User: The target is a YbaB/EbfC family DNA-binding protein from Deinococcus, and the binder is an antibody Fv.

Target: MDFQAQVRAAGFPEDVQVTVRPDGGDQVFRAVGHGTGAELRLTAEAVRMYGEGPATAAALTQLRKAVEAGLPPLGADGVAAHLTFLGD

Starting design: VH: QVQLQQPGAELVKPGTSMKLSCKASGYTFEDNTIHWVKQRPGQGLEWIGMIMWFIDFTKYNENFKSKATLTVDKSSSTAYMQFSSLTSEDSAVYYCVRMPLIFDSSGTITIYWGQGTTLTVSS VL: DIVLTQSPASLAVSLGQRATISCRASESLDDEDGDLVHWYQQKPGQPPKLLIFRLSNRASGIPVRFSGSGSRTDFTLTINPVEADDVATYYCHQIYNGLSTFGSGTKLEIK

Structure prediction before any mutation:
């Protein structure tokens, strides 16, 4: 399944752009739309813990929920908010 | 705060099927894994399985595949473990555990354990 | 499947001394996979309490006298110095490829 198909399966609104970039052994997902944005890191450890498919689906779902909950405005430098998966 | 609420004790007869419940509050249930762990009196911890219900993913310890079925009810934020045909070997404390799905390598990890349900299967 | 074997099964240590608890994985945990090992303390009648996560990181509120280390298949929890409150059973734990495994357990007593 290609990345944009996974993004659609996670239920992101069409006016929110979702991209992925590598960062070391990790992957960083970025969602931007409506003057807000967020990034979420999926660590190599999480992929080894659960497998790439389940870990990716879970990460995108978490990012989508953050987008839907209403994020703070983008920072002064335009950088998306950084989400931690353990965001307790 | 994340909390996992389990009934304290259950007493049932052999051959019965039943569900053990684990009710989550604090909104992390939907975005995390729920694991189930068995502990017989005076014994160690045995992992039963885990569920990521928001993506329809479950994984079981091979030794428990024929004994336990993991499900969730989204509307009540409750995870369940259903037993098939109970025997005295199933008498134990059963914990549900919320474990993080994705690490922030720089952040603190919080793992929440329920208080456990003491299941007694007795004639 | 991976089996985690702890040694010793029980350990008696004088107050103020060092306790060392070993956990060995039945399969090689290459390189960085040690980051998937956690340690718990369990007292009777209570659920386990997280001590160390991802090999060597102390959980919130855990004193510095608890430390974890190791690599590949060999992992160690060290308690130094041992205090009376440390009487408990200790478990190592790993999640890998969706499967979770607990160690056999080590009971710590004060002699």
């Amino acid at each position: 399944m290609d990345f944009q198909a996974q993004v659609r399966a996670a239920g992101f609104p069409e006016d929110v752009q979702v991209t992925v970039r590598p960062d070391g052994g990790d992957q960083v997902f970025r969602a931007v739309g409506h003057g807000t944005g967020a990034e979420l890191r999926l660590t190599a450890e999480a992929v080894r813990m659960y497998g790439e498919g389940p870990a990716t689906a879970a990460a995108l779902t978490q990012l989508r929920k953050a987008v839907e909950a209403g994020l703070p405005p983008l920072g002064a430098d335009g950088v998306a908010a950084h989400l931690t998966f353990l965001g307790d | 705060q994340v909390q996992l609420q389990q009934p304290g004790a259950e007493l049932v007869k052999p051959g019965t099927s039943m569900k053990l419940s684990c009710k989550a509050s604090g909104y992390t249930f939907e975005d995390n894994t729920i694991h189930w762990v068995k502990q017989r009196p005076g014994q160690g911890l045995e992992w039963i399985g885990m569920i990521m219900w928001f993506i329809d993913f479950t994984k079981y310890n091979e030794n428990f595949k024929s004994k336990a079925t993991l499900t969730v009810d989204k509307s009540s934020s409750t995870a369940y473990m259903q037993f098939s045909s109970l025997t005295s070997e199933d008498s134990a404390v059963y914990y549900c555990v919320r474990m993080p799905l994705i690490f922030d390598s720089s952040g603190t990890i919080t793992i929440y354990w329920g208080q456990g349900t003491t299941l007694t299967v007795s004639s | 499947d991976i089996v985690l074997t702890q040694s010793p099964a029980s350990l008696a240590v004088s107050l103020g001394q060092r306790a060392t608890i070993s956990c060995r994985a039945s399969e090689s945990l290459d390189d960085e996979d040690g980051d998937l090992v956690h340690w718990y303390q369990q007292k009777p009648g209570q659920p386990p309490k997280l001590l160390i996560f991802r090999l060597s990181n102390r959980a919130s509120g855990i004193p510095v006298r608890f430390s974890g280390s190791g690599s590949r298949t060999d992992f160690t929890l060290t308690i130094n110095p041992v205090e009376a409150d440390d009487v408990a059973t200790y478990y190592c734990h790993q999640i890998y490829n969706g499967l979770s495994t607990f160690g056999s357990g080590t009971k710590l007593e004060i002699k």

How does this design sit on the target?

Expert: Every structure and binding effect here is a prediction; nothing is measured. Binder residues carry HC (heavy chain) or LC (light chain), numbered sequentially along each chain.

HC Met50, Met52 and Leu101 surround target Tyr50, while HC Phe54, Ile55 and Phe57 cover the target helix from Pro54 to Thr61. HC Leu101 and Ile102 meet target Phe85. LC Asn97 and Gly98 hydrogen-bond to the target backbone around Met49, and acidic residues form salt bridges with target Arg48 and Lys65. This is the first parent, the best design so far, on which mutations are made.

User: What do HC Met52Arg, Leu101Val and Thr108Ser do?

Expert: HC Met52 and Leu101 both touch target Tyr50, whereas HC Thr108 has no stable contact. The step is predicted to diminish binding. The arginine hydrogen-bonds to target Tyr50 and Leu86, but the binder shifts and loses its salt bridges to target Lys65, which may outweigh the gains.

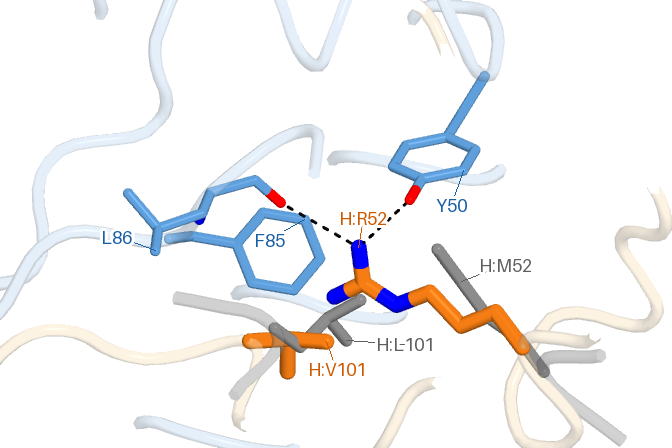
HC Leu101Val and Met52Arg near target Tyr50, Phe85 and Leu86, with the parent overlaid on the new pose: old side chains gray, new orange, target residues blue. In every panel, a dashed line is a polar contact in that particular model; the description keeps to bonds found in a majority of the models.

User: What about HC Ile111Val with LC Ile95Thr?

Expert: Only LC Ile95 has a steady contact, against target Met49. Predicted binding is reduced. Threonine merely grazes that methionine, the pose moves, and LC Asn97 loses its backbone hydrogen bonds. The larger, nonpolar isoleucine probably helps seat this loop.

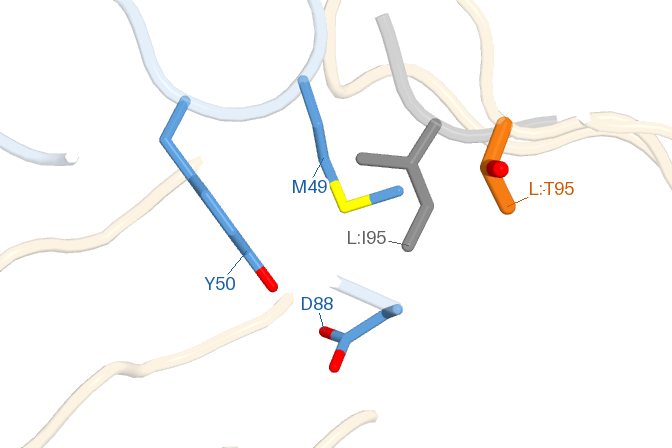
LC Ile95Thr beside target Met49, Tyr50 and Asp88.

User: And LC Ile95Thr with HC Asp31Asn and Pro100Ile?

Expert: LC Ile95 rests on target Met49, HC Asp31 meets target Gln62 and Lys65, and HC Pro100 brushes target Tyr50 and Leu86. This is predicted to be strongly deleterious. No reliable pose emerges, so contacts cannot explain it, though proline may help shape its loop.

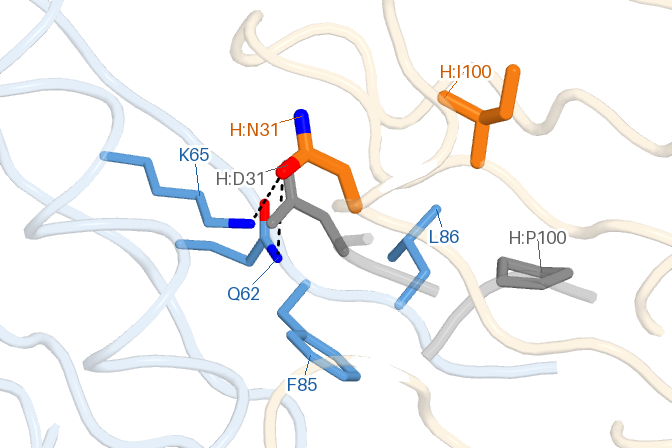
HC Asp31Asn and Pro100Ile with target Gln62, Lys65, Phe85 and Leu86.

User: How do HC Met52Val, Ile55Trp and Pro100Arg fare?

Expert: HC Met52 and, lightly, HC Pro100 touch target Tyr50; HC Ile55 lies on target Pro54, Ala57 and Ala58. The set is predicted to impair binding severely. The binder's placement is uncertain, but tryptophan may be too bulky for that helix face.

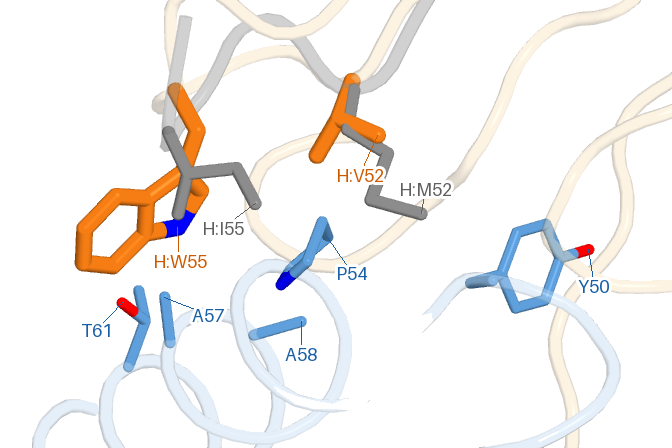
HC Ile55Trp and Met52Val, overlaid on the parent's pose, near target Tyr50, Pro54, Ala57 and Ala58.

User: What happens with HC Thr110Asn and LC Gly98Pro?

Expert: HC Thr110 has no steady partner, while LC Gly98 bonds backbone to backbone with target Met49. The pair is predicted to be deleterious. The new asparagine only skims the target, and both LC Pro98 and Asn97 lack the bond to target Met49. Proline's rigid ring and missing amide hydrogen are plausible causes.

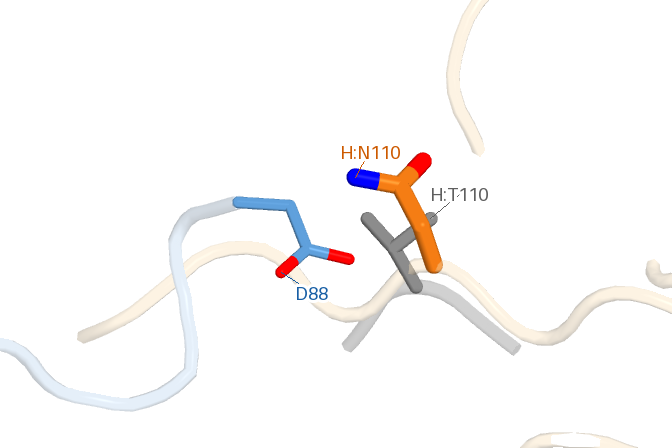
HC Thr110Asn near target Asp88.

User: Suppose the mutations are LC Glu32Asn and Asp33Asn?

Expert: Both acids form salt bridges with target Arg48. Predicted binding is essentially unchanged, and the parent stays. Both bridges vanish, suggesting that they add little, as is common when water competes for charged groups.

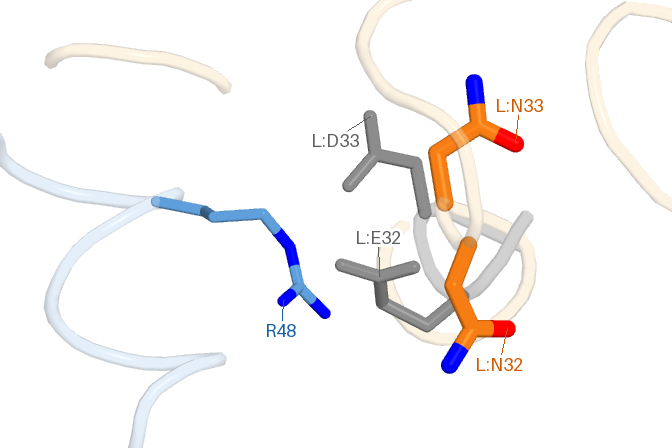
LC Glu32Asn and Asp33Asn beside target Arg48.

User: How about HC Phe103Met with LC Tyr96Ile?

Expert: HC Phe103 makes no lasting contact, and LC Tyr96 leans on target Arg48. The step is predicted to be neutral and is not kept. Methionine reaches target Thr84 and Leu86, adding a backbone hydrogen bond, while isoleucine hardly meets target Arg48. Gain and loss may cancel.

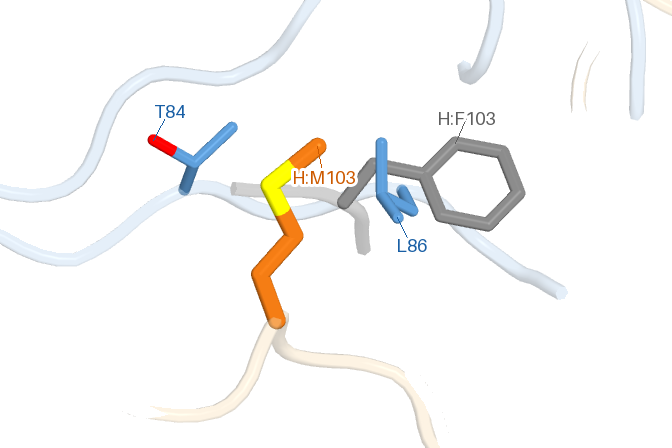
HC Phe103Met with target Thr84 and Leu86, the parent overlaid on the new pose.

User: What comes of HC Ile55Ser and LC Glu32Tyr?

Expert: HC Ile55 covers target Pro54, Ala57 and Ala58, and LC Glu32 pairs with target Arg48. Predicted binding is greatly reduced, with no trustworthy pose. Since that salt bridge seems dispensable, suspicion falls on placing small, polar serine over a nonpolar patch, although tyrosine could contribute.

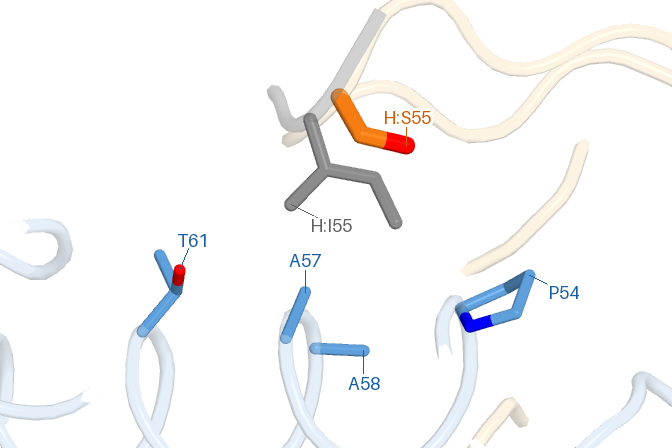
HC Ile55Ser facing target Pro54, Ala57, Ala58 and Thr61.

User: And HC Met50Asn with LC Asn97Tyr?

Expert: HC Met50 sits against target Tyr50; LC Asn97 bonds to the backbone of target Arg48 and Met49. Together the mutations are predicted to diminish binding sharply. The complex cannot be modelled with confidence. Losing nonpolar cover on target Tyr50 is one possible cause, but neither mutation is isolated.

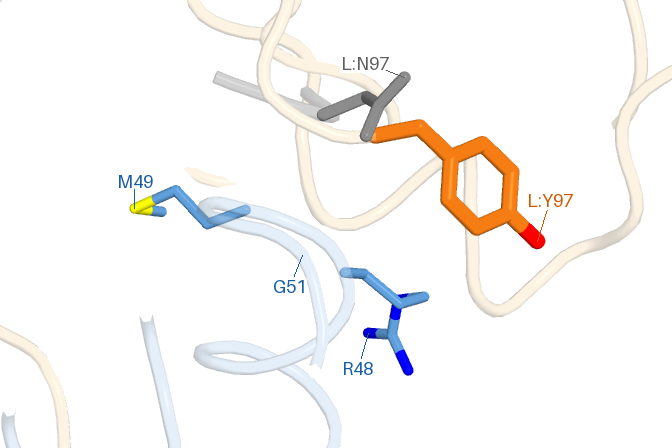
LC Asn97Tyr near target Arg48, Met49 and Gly51.

User: What about HC Ile55Leu and LC Asn97Ser?

Expert: The isoleucine contacts the target's Pro54 patch, and the asparagine the backbone of target Arg48 and Met49. The step is predicted to be highly deleterious, leaving the pose unresolved. Leucine is just as nonpolar as isoleucine, so exact shape may matter, or serine may disturb the LC loop.

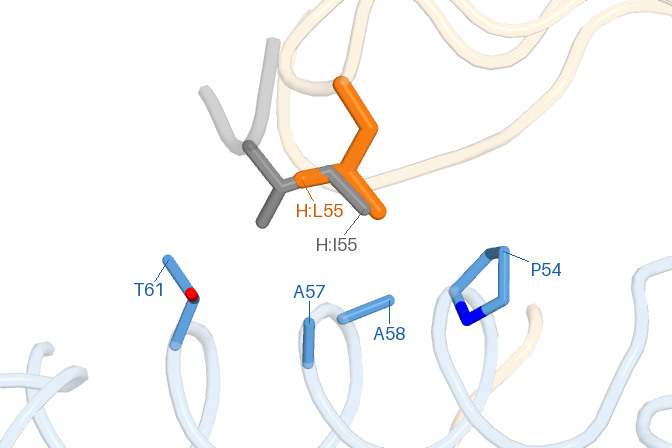
HC Ile55Leu with target Pro54, Ala57, Ala58 and Thr61.

User: What do HC Leu101Thr and LC Ile95Glu do?

Expert: HC Leu101 touches target Tyr50 and Phe85, and LC Ile95 touches target Met49. These mutations are predicted to impair binding. Threonine keeps target Phe85 and gains a backbone bond to target Leu86, but leaves target Tyr50. Glutamate still meets target Met49. Polar groups probably suit these greasy surfaces less well.

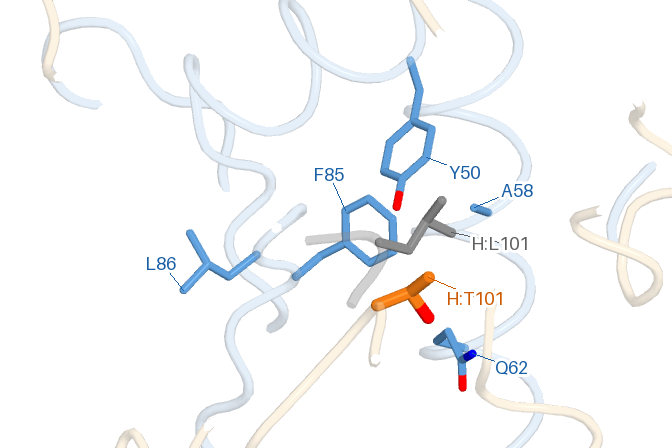
HC Leu101Thr among target Tyr50, Ala58, Gln62, Phe85 and Leu86.

User: Consider HC Ile55Lys with LC Glu32Phe and Leu36Phe.

Expert: HC Ile55 lies on the target helix, LC Glu32 pairs with target Arg48, and LC Leu36 contacts target Glu45 and Met49. Predicted binding is drastically reduced. Without a dependable pose, charge on the nonpolar helix face and crowding by the new rings are only guesses.

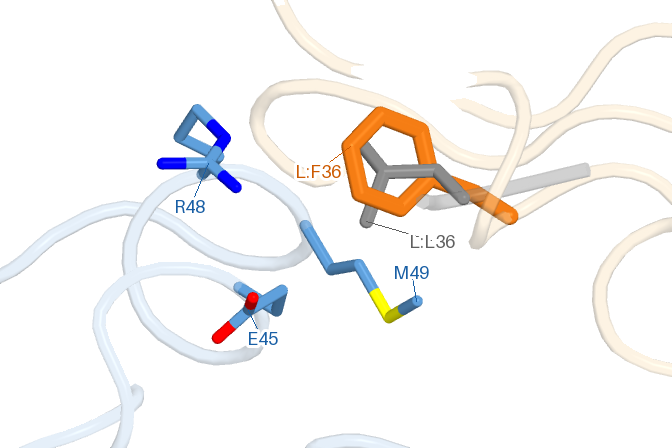
LC Leu36Phe beside target Glu45, Arg48 and Met49.

User: How do HC Pro100Val and Ile102Val compare with the parent?

Expert: HC Pro100 lightly touches target Tyr50 and Leu86, and HC Ile102 rests on target Phe85. The pair is predicted to diminish binding. HC Val100 grazes target Gly87, while HC Val102 meets target Gln62 and Phe85. These contacts do not explain the decline.

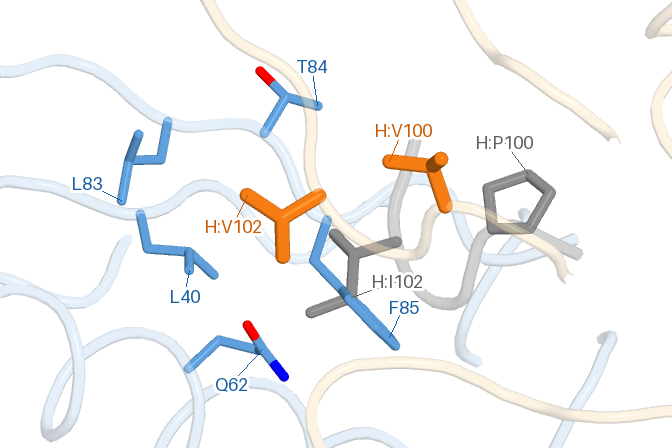
HC Ile102Val and Pro100Val near target Gln62, Thr84 and Phe85, the parent overlaid on the new pose.

User: What about HC Asp31Asn with Phe57Tyr?

Expert: HC Asp31 touches target Gln62 and pairs with target Lys65; HC Phe57 lies on target Pro54. This step is predicted to boost binding, and it becomes the parent. Asparagine now meets target Phe85, and tyrosine preserves the ring contact. Elsewhere, HC Arg98 hydrogen-bonds to the backbone of target Gly87, and LC Asp35 and Leu36 engage target Arg48. The benefit may come from this wider adjustment, and cannot be assigned to either mutation alone.

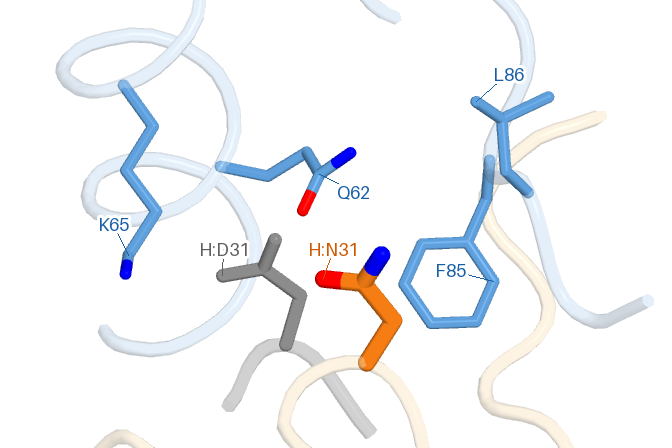
HC Asp31Asn with target Gln62, Lys65, Phe85 and Leu86.

User: On that parent, what do HC Tyr27His, LC Arg54Asn and LC Gly98Ile do?

Expert: Here HC Tyr27 touches target Asp88, LC Arg54 forms a salt bridge with target Glu45, and LC Gly98 bonds to target Met49. The combination is predicted to impair binding greatly, and no convincing pose remains. As with proline, replacing the glycine may distort its loop, though the other mutations could matter too.

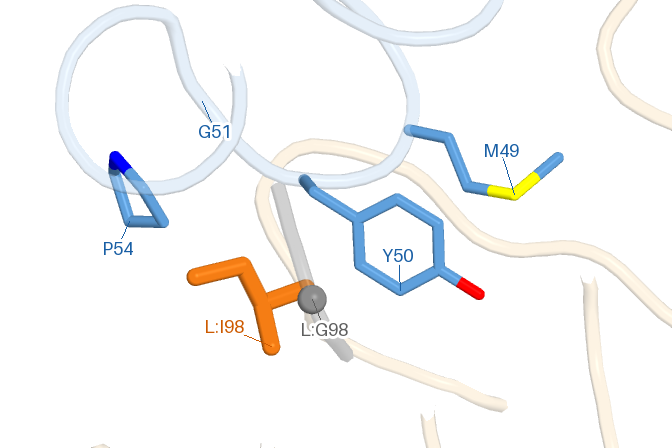
LC Gly98Ile near target Met49, Tyr50, Gly51 and Pro54.

User: And HC Ile102Trp with LC Asn97Tyr?

Expert: Both old residues make backbone hydrogen bonds, HC Ile102 to target Thr43 and LC Asn97 to target Arg48 and Met49. Predicted binding is about unchanged, so the parent stands. Tryptophan meets target Phe85; tyrosine retains the backbone bonds and adds target Gly51. Those bonds apparently tolerate another side chain, which points toward HC Met50Asn in the earlier pairing, albeit on a different parent.

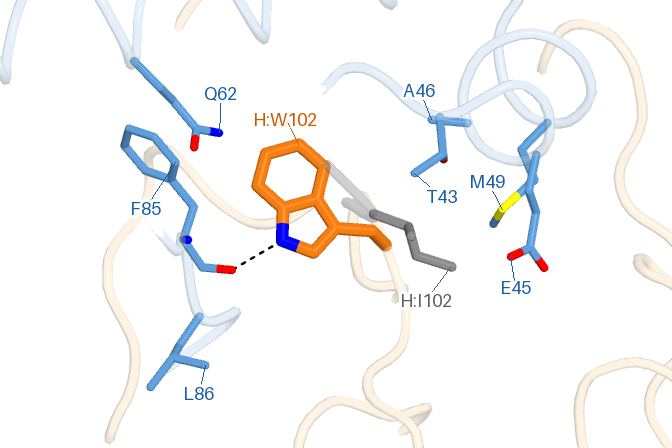
HC Ile102Trp among target Thr43, Glu45, Met49 and Phe85.

User: What follows from HC Asn31Ser and Phe103Tyr?

Expert: HC Asn31 touches target Phe85, and in this parent HC Phe103 nestles among target Leu42, Ala58, Ala59 and Phe85. The step is predicted to be deleterious. Serine hydrogen-bonds to target Gln62, tyrosine lies instead on target Thr84 and Leu86, and the shifted pose costs HC Arg98 its bonds to target Gly87 and Asp88. The added hydroxyl may fit the nonpolar site poorly.

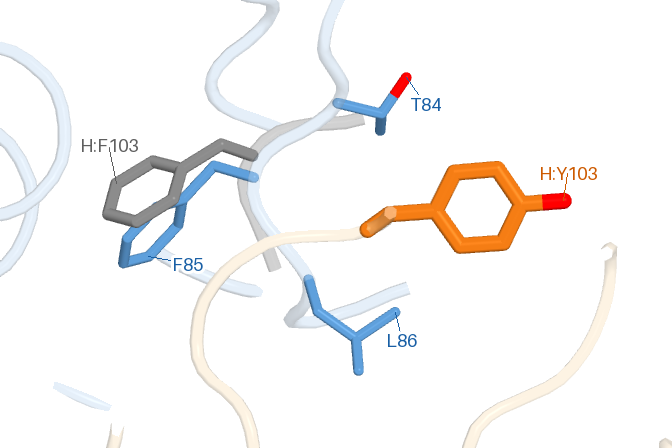
HC Phe103Tyr with target Thr84, Phe85 and Leu86, the parent overlaid on the new pose.

User: How about HC Glu30Asp, HC Thr33Ile and LC Gly34Glu?

Expert: HC Glu30 pairs with target Lys65, HC Thr33 touches target Tyr50, and LC Gly34 has no regular partner. Predicted binding is improved, and all three are kept. Aspartate holds the salt bridge and adds target Gln62, isoleucine stays on target Tyr50, and glutamate makes no stable contact. HC His35 gains a hydrogen bond to target Tyr50, although HC Arg98 loses its bond to target Gly87. A snugger enclosure of the tyrosine is plausible, but the mutations' effects cannot be separated.

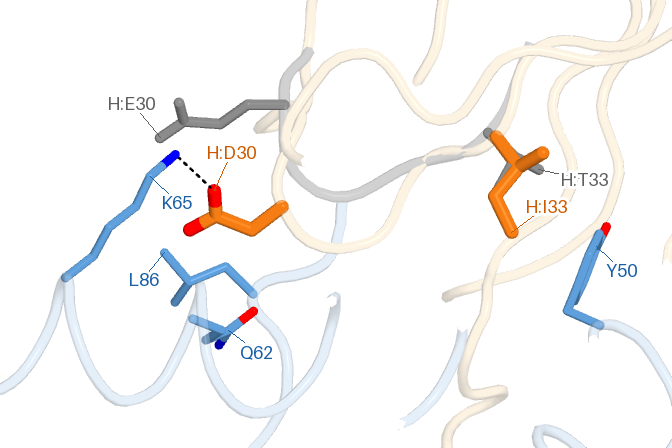
HC Glu30Asp and Thr33Ile near target Tyr50, Gln62 and Lys65, the parent overlaid on the new pose.

User: Which design is best overall?

Expert: The one carrying HC Glu30Asp, Asp31Asn, Thr33Ile and Phe57Tyr, plus LC Gly34Glu. Its predicted binding is greatly improved over the start, with moderate confidence in the modelled interface.

Final design: VH: QVQLQQPGAELVKPGTSMKLSCKASGYTFDNNIIHWVKQRPGQGLEWIGMIMWFIDYTKYNENFKSKATLTVDKSSSTAYMQFSSLTSEDSAVYYCVRMPLIFDSSGTITIYWGQGTTLTVSS VL: DIVLTQSPASLAVSLGQRATISCRASESLDDEDEDLVHWYQQKPGQPPKLLIFRLSNRASGIPVRFSGSGSRTDFTLTINPVEADDVATYYCHQIYNGLSTFGSGTKLEIK

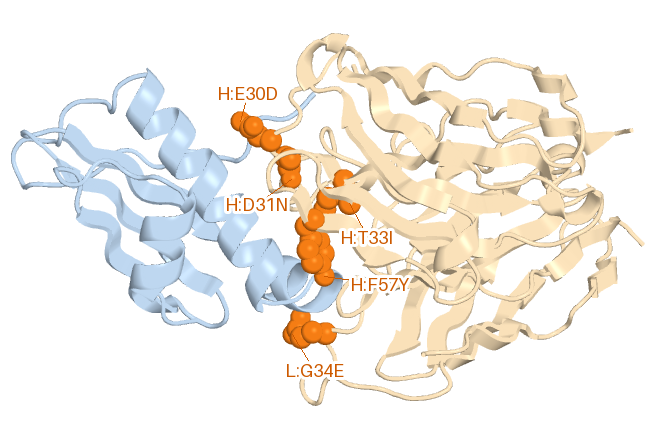
The final complex, with the target pale blue, the binder pale orange and side chains that differ from the start as orange spheres.

User: So what does this target want from a binder?

Expert: The predictions favor a largely nonpolar enclosure for target Tyr50, built from HC Ile33, Met50, Met52 and Leu101 and LC Ile95, with a hydrogen bond from HC His35. Along the target helix from Pro54 to Thr61, they favor aromatic rings at HC 54 and 57 and isoleucine at HC 55. Hydrophobic side chains at HC 101 and 102 cover target Phe85.

At target Arg48 and Met49, backbone geometry seems central: LC 97 can be asparagine or tyrosine, while LC 98 is best left as glycine. Complementary charges surround this core, with HC Asp30 at target Lys65, HC Arg98 at target Asp88, LC Asp30 at target Arg48 and LC Arg54 at target Glu45. The acids at LC 32 and 33 appear optional.

Because the mutations come in groups, advice on single positions remains inference. Still, the predictions argue against replacing HC Ile55, HC Pro100 or LC Gly98, and against polar or charged side chains at HC 50, 52 and 101 or LC 95, even when they bring a new hydrogen bond.